# Mutations in a minibinder against a stress-response A/B barrel protein

The target was a bacterial stress-response A/B barrel domain-containing protein.

Target sequence: MVKHIVMWRLCDEAHGNSAQVNARLMKEKLEALSGRIPGLLSIEVGLDFSCTDSSADVVLYSEFANKAALETYQSHPEHEALKPFIGGATRERRLVDYEC

Starting binder sequence: MRRLLALAEQLRRLMDRNASEGEFMPVVREILAAGAEEGKKSPEVMQAFIEERRAGNTREEYLAALDRLIFAAQDYLQ

This is the structural model for those sequences.
Amino acid sequence: MVKHIVMWRLCDEAHGNSAQVNARLMKEKLEALSGRIPGLLSIEVGLDFSCTDSSADVVLYSEFANKAALETYQSHPEHEALKPFIGGATRERRLVDYEC
Amino acid sequence: MRRLLALAEQLRRLMDRNASEGEFMPVVREILAAGAEEGKKSPEVMQAFIEERRAGNTREEYLAALDRLIFAAQDYLQ
């Protein structure tokens, strides 16, 4: 079983939206992948409320059956279609992938 | 190839003017289809297409990858 955890800090404005609006759209778009990606066992997108110097804006918390399922997700057409939106709104991205 | 280039240039302009997703996502979908087909014609275009689909850790990285796709398509057409 594999956890895929990603944190983003967003641009102040992108796509004609504020960071807050784009964060909500990221949550909607990423969580809509649930049930559509083979081997994606769970997906949750969180929006930060702490707003500290150490805080990110958005977190993805996801779980996959195995490493191969994670690779399938990363190259899946539904995921690839989100990259212009997500990438275009992001100023910083960090991730951790681990087996559990 | 001319269609892929036109789509990529259109997307680049939309991104530059901070266009809404409603405006740019239809273009993204056409690039995904056209890039898969046109990439079969050129290893350089295929590589740039794959990088554009995988890039995007940040806005700057995504735009740079889109520019490389534009350049590869232009180079193929010369």

All structures and effects on binding described here were computed by a predictive model, not measured in a laboratory.

## Step 1: F24->Y + L32->Y

The binder bearing F24->Y + L32->Y was predicted to hold the target about as well as the starting design, which remained the working design. In the binder's second helix, F24 had rested against target H15, P84 and F85, whereas Y24 kept only H15. Y32 exchanged leucine's contact with target A81 for a hydrogen bond to the backbone of E80. Gains and losses may have cancelled.

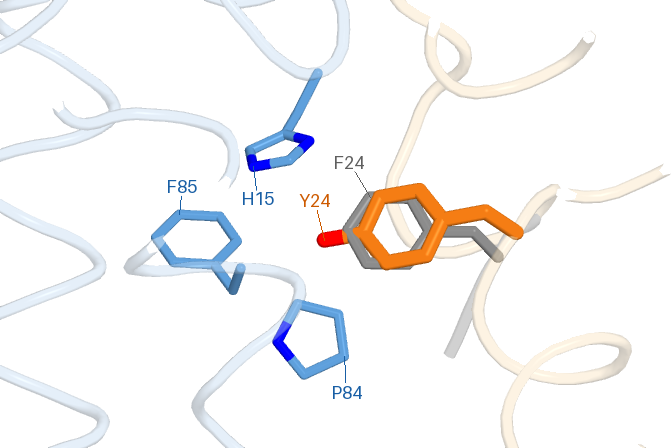
F24->Y beside target H15, P84 and F85, with the old side chain gray, the new one orange and target residues blue. Only one of the repeated predictions is pictured each time, with dashes for its possible hydrogen bonds; the description keeps to bonds found in a majority of the models.

## Step 2: S20->R + E21->G

According to the model, S20->R + E21->G likely had little effect on binding, and the pair was not kept. The new loop arginine only grazed target H15 and N17. Glycine in the second helix gave up E21's salt bridge to target K29 and most of its contact with F85, suggesting that both were dispensable here.

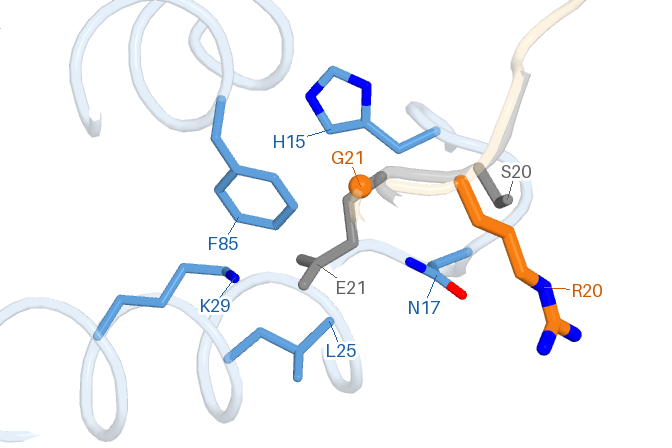
E21->G and S20->R with target H15, N17, L25, K29 and F85.

## Step 3: F24->R + T58->I

In the prediction, F24->R + T58->I left the binder far less sticky toward the target. The variant could not be placed reliably, so its contacts were unknown. Arginine may have been a poor match for the rings of target H15, P84 and F85, but the loop mutation beside target R91 could also have been responsible.

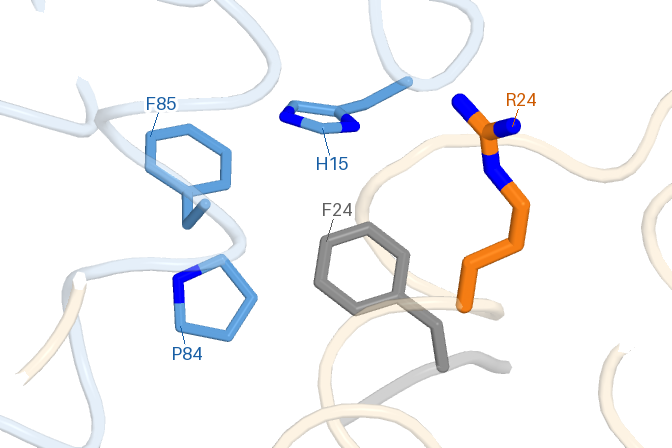
F24->R laid onto the earlier design's pose, near target H15, P84 and F85.

## Step 4: A55->Y + R59->L

The modelled interaction of the A55->Y + R59->L variant lost much strength against the working design, and no dependable bound arrangement emerged. Binder A55 had merely brushed target K83. R59, in the fourth helix, had lain against target C11 and G88 and hydrogen-bonded to the backbone of G87, G88 and T90. Disturbing that network seemed the likelier cause, although neither mutation was tested alone.

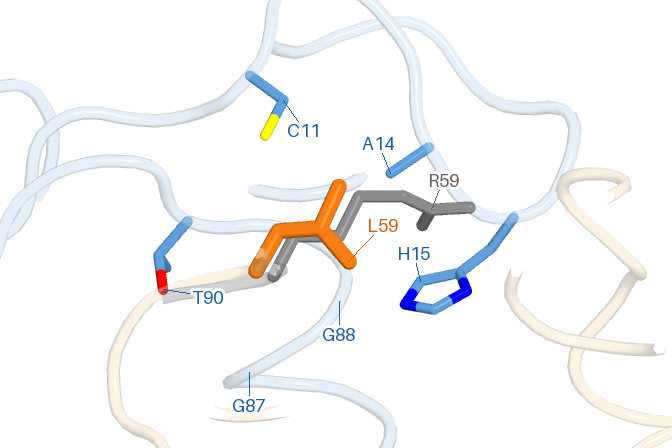
R59->L with target C11, A14, H15, G87, G88 and T90.

## Step 5: R54->K + G56->D

The binder bearing R54->K + G56->D was predicted to stick better, and it became the working design. Loop residue G56 had scarcely reached target G87, whereas D56 lay against target K83 and R93 and formed salt bridges with both. K54, in the third helix, made no lasting contact where arginine had skimmed target K83. A carboxylate between basic side chains was the plausible source of the gain, which came even though binder E21 lost its bridge to target K29.

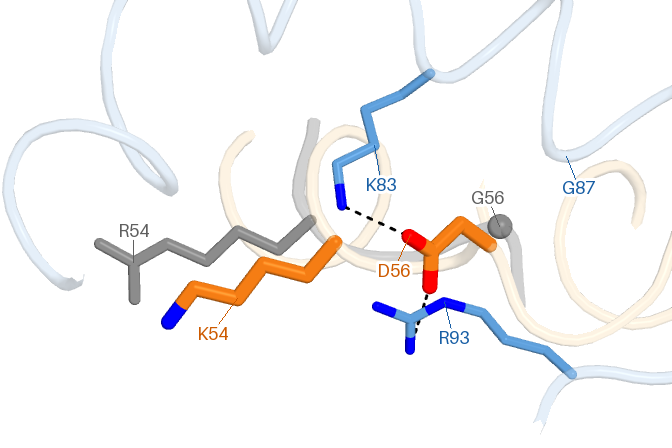
G56->D and R54->K with target K83, G87 and R93.

## Step 6: L32->H + N57->Y

The model indicated that L32->H + N57->Y likely diminished binding greatly. H32 lost leucine's contacts with target E80 and A81. In the binder's loop, Y57 gave up asparagine's hydrogen bond to target R93 and only skirted G87, T90 and R93. Binder F24 also lost touch with target F85, so the damage may have spread beyond the mutated sites.

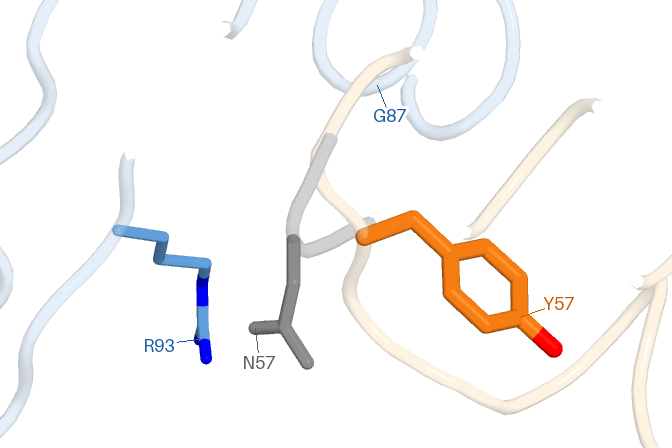
N57->Y beside target G87 and R93.

## Step 7: N57->G + R59->Y

As computed, N57->G + R59->Y made the binder much less sticky, and its position on the target became uncertain. Glycine had no side chain to offer target R93, and a rigid tyrosine ring may have been unable to follow arginine's path along target C11 and G88.

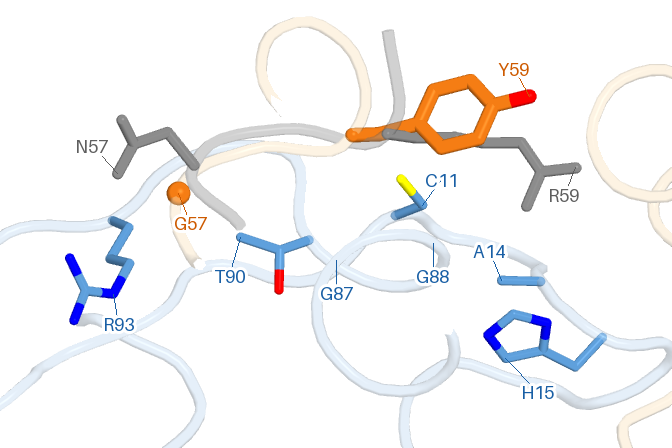
R59->Y and N57->G with target C11, A14, H15, G87, G88, T90 and R93.

## Step 8: N18->Y + T58->M

The predicted interaction of the N18->Y + T58->M variant was far weaker than that of the working design. Binder loop residue N18 had hydrogen-bonded to the backbone of target H15 and G16, while T58 had leaned on target R91. Both mutations replaced small polar side chains with larger ones, but without a trustworthy complex the cause remained open.

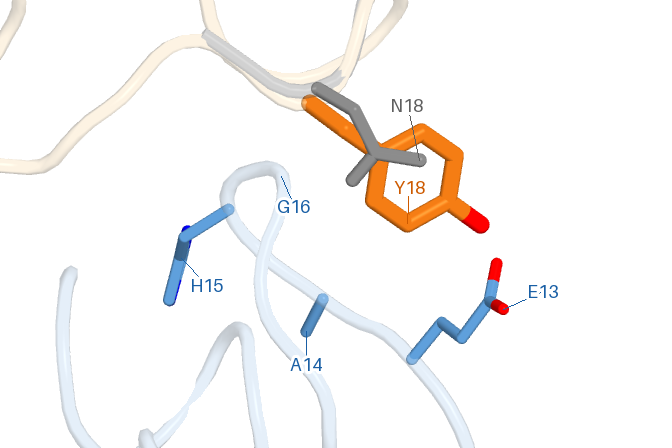
N18->Y near target E13, A14, H15 and G16.

## Step 9: R53->Y + R59->H

The binder bearing R53->Y + R59->H was expected to stick far worse than the working design, and it found no convincing placement. Tyrosine could not reproduce the salt bridge from R53, in the third helix, to target E80. Histidine probably lacked the reach of R59 toward target C11.

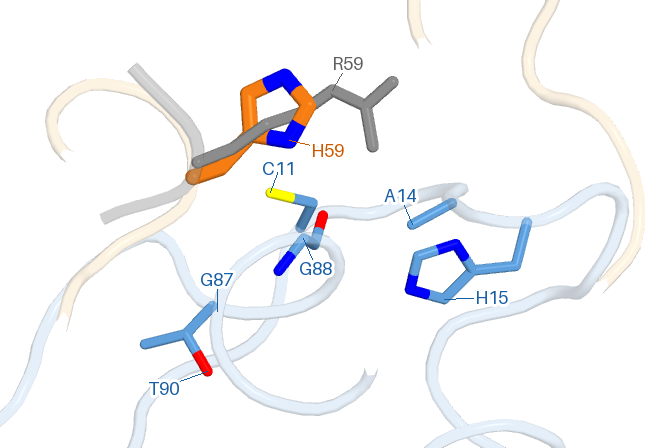
R59->H among target C11, A14, H15, G87, G88 and T90.

## Step 10: E21->R + R59->K

By the model's account, E21->R + R59->K likely weakened binding severely, leaving no reliable contacts to inspect. Binder E21 had been touching target F85 and had earlier paired with K29, so arginine there may have met a like charge. Lysine preserved the charge and much of the length of R59, making it the milder change chemically.

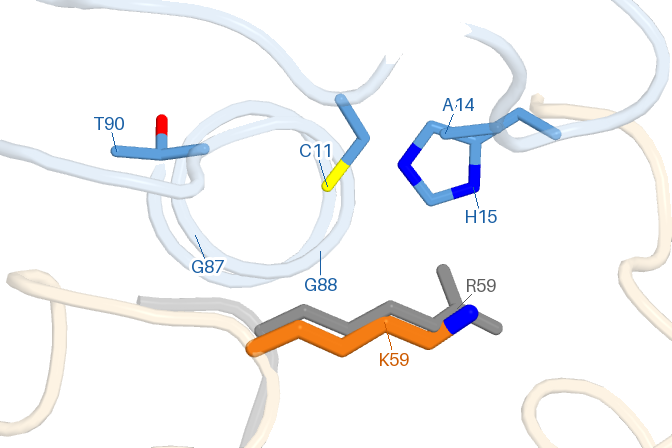
R59->K with target C11, A14, H15, G87, G88 and T90.

## Step 11: E21->L + R59->S

In the calculation, E21->L + R59->S rendered the binder far less sticky. L21 kept the contact with target F85 and added L25. S59 retained the main-chain hydrogen bonds to target G87 and T90 and still touched G88, but it lost C11 and the hydrogen bond to G88. Backbone pairing thus appeared insufficient without a long side chain, though L21 may have shared the blame.

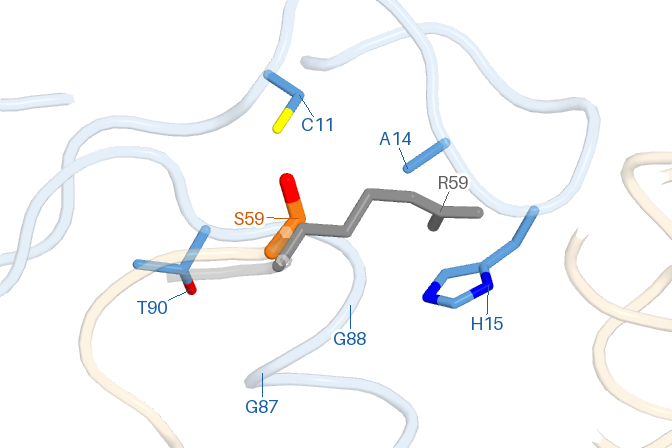
R59->S beside target C11, A14, H15, G87, G88 and T90.

## Step 12: A19->Y + D56->S

The computed interaction of the A19->Y + D56->S variant fell far below the working design's in strength. Loop residue Y19 hydrogen-bonded to target H15 and G16, but binder N18 lost its own bonds to them. S56 surrendered the salt bridges to target K83 and R93. The tyrosine's contacts seemed largely a replacement for existing ones, with little left to offset the missing carboxylate.

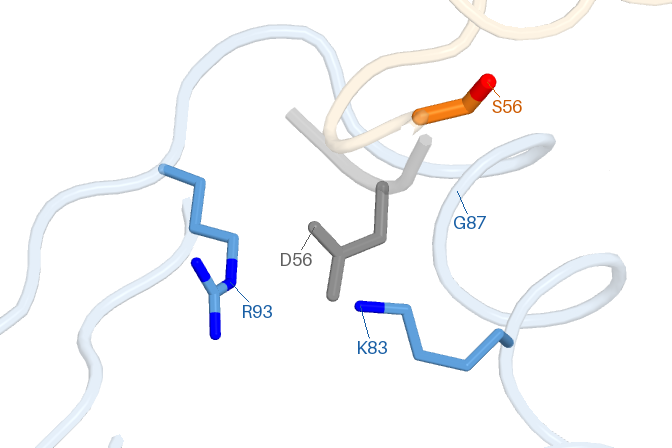
D56->S with target K83, G87 and R93.

## Step 13: L32->F + E52->W

The binder bearing L32->F + E52->W was predicted to hold the target better, and both mutations entered the working design. F32 kept leucine's contact with target A81 but not E80. W52, in the third helix, had no persistent partner where glutamate had grazed target P84. Binder E21 regained its salt bridge to target K29, while D56 lost its bridge to target K83. These contacts did not explain the improvement.

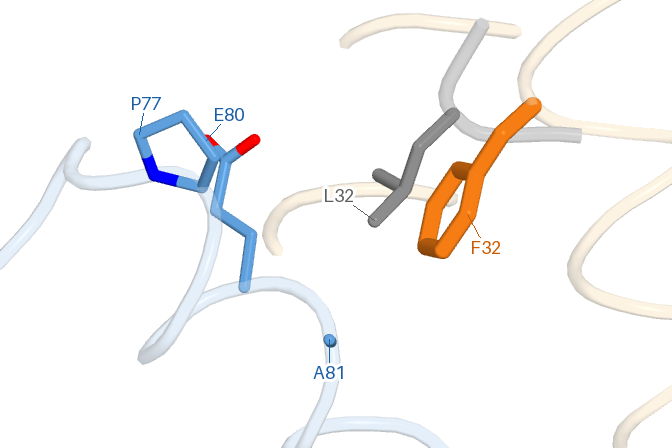
L32->F near target P77, E80 and A81.

## Step 14: F32->Y + R59->K

According to the model, F32->Y + R59->K likely left binding about unchanged, and the working design stood. Y32 loosened the contact with target A81. K59 lost the hydrogen bond to target G88, yet still lay along C11 and G88 and paired with the backbone of G87 and T90. A long, flexible, basic side chain apparently sufficed, which cast suspicion on E21->R in step 10, although the backgrounds differed.

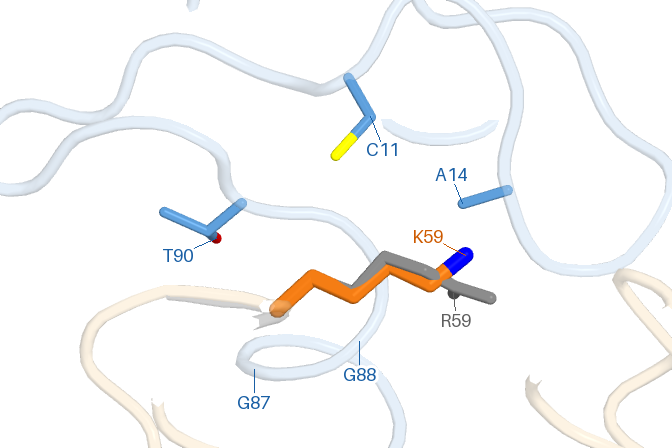
R59->K with target C11, A14, G87, G88 and T90.

## Step 15: D56->K + R59->L

As modelled, D56->K + R59->L made the binder far less sticky, with no credible docked structure. K56 put a positive charge where aspartate had met target K83, inviting repulsion. Leucine again removed the long basic side chain beside target C11 and G88. Either change could have accounted for the loss.

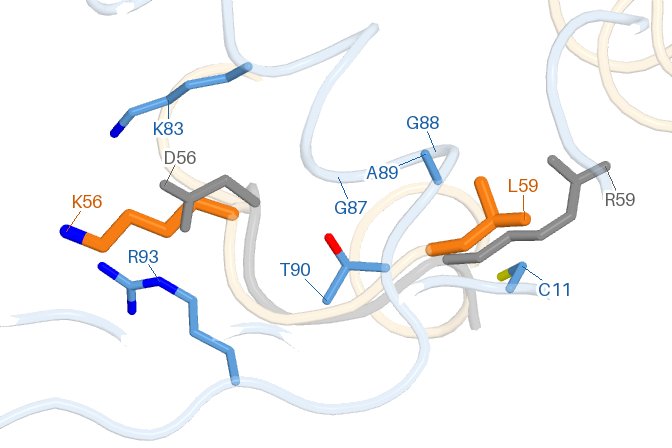
R59->L and D56->K laid onto the earlier design's pose, with target C11, K83, G87, G88, A89, T90 and R93.

## Step 16: F24->W + N57->D

The predicted interaction of the F24->W + N57->D variant gained strength, and this variant became the working design. W24 kept phenylalanine's contacts with target H15 and F85, reached P84 and hydrogen-bonded to H15, as suited a broad indole ring with an NH donor. Binder N57 had by then been only near target R93, whereas D57 settled against it in a salt bridge. Both mutations may have contributed.

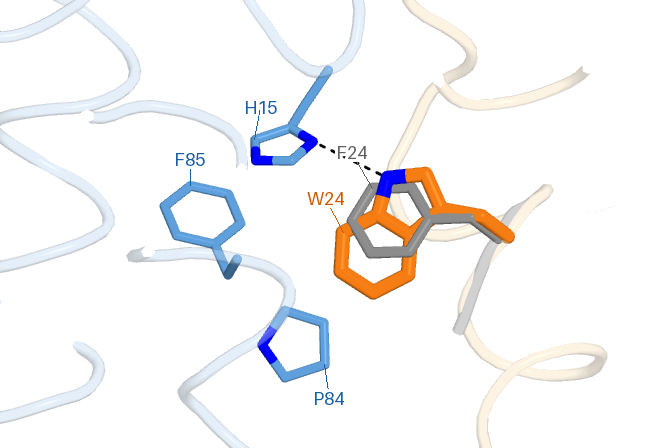
F24->W beside target H15, P84 and F85.

## Step 17: W24->F + K54->R

The binder bearing W24->F + K54->R was predicted to stick worse, so neither reversion was kept. F24 still covered target H15, P84 and F85 but lacked the hydrogen bond to H15. R54 lost a bond that the backbone of K54 had by then formed with target K83. Since binder D56 and D57 were both present, the decline suggested that W24, K54 or both had value of their own.

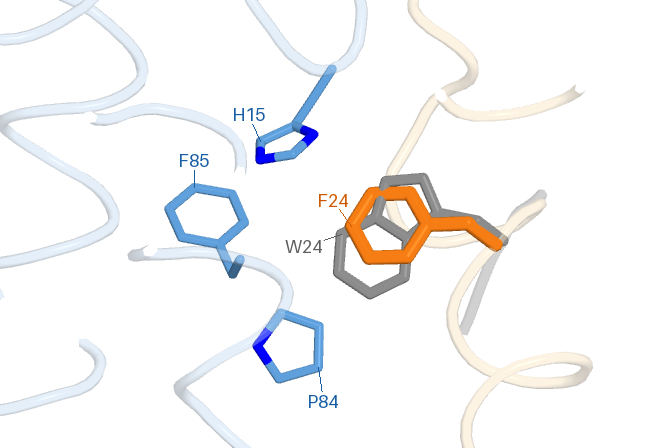
W24->F beside target H15, P84 and F85.

## Step 18: A55->G + D57->P

The model suggested that A55->G + D57->P likely diminished binding, and the pair was set aside. The backbones of G55 and P57 hydrogen-bonded to target K83 and T90, respectively, but proline forfeited D57's salt bridge to target R93. Binder D56 took up R93 and let go of target K83. A single carboxylate in this altered loop apparently served the basic patch less well.

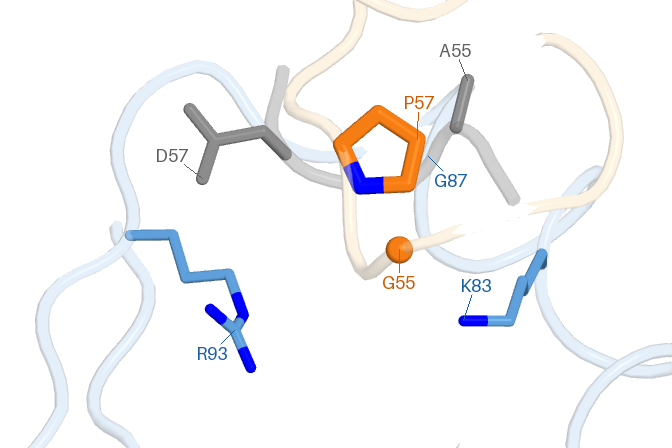
D57->P and A55->G with target K83, G87 and R93.

## The final design

The best design came from step 16 and carried F24->W + L32->F + E52->W + R54->K + G56->D + N57->D. It was predicted to bind far better than the starting design, with a confidently modelled interface.

Final binder sequence: MRRLLALAEQLRRLMDRNASEGEWMPVVREIFAAGAEEGKKSPEVMQAFIEWRKADDTREEYLAALDRLIFAAQDYLQ

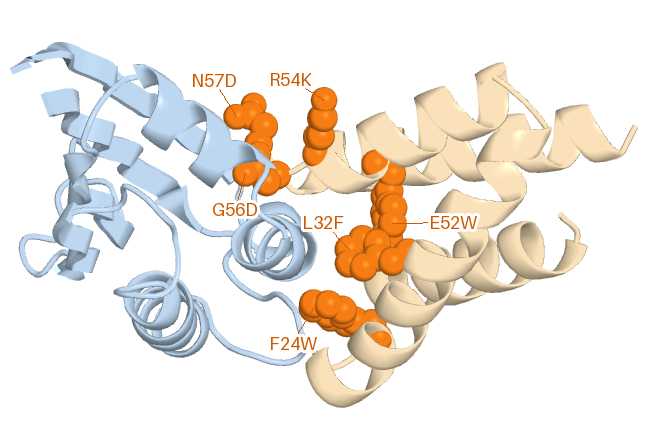
The whole final complex, with the target pale blue, the binder pale orange and side chains that differ from the start as orange spheres.

## What the predictions favored

The predictions favored an acidic binder loop, with aspartates at 56 and 57 facing target K83 and R93. Beside it they favored arginine at 59, or lysine in one background, lying along target C11 and G88 while its main chain paired with G87 and T90. At binder position 24 they favored an aromatic ring against target H15, P84 and F85, preferably tryptophan with its hydrogen bond.

Binder V28 and Y62 added nonpolar contact around target P84. Binder N18, R53 and T58 met target G16, E80 and R91, respectively, and every variant that replaced one of them fared far worse. Position 32 accepted leucine, phenylalanine or tyrosine, and the salt bridge from binder E21 to target K29 appeared optional.

The changes to avoid, on these predictions, were positive charge at binder positions 21, 24 or 56, loss of either loop carboxylate, and short, branched or aromatic side chains at 59. Because mutations always came in pairs, each of these preferences remained an inference.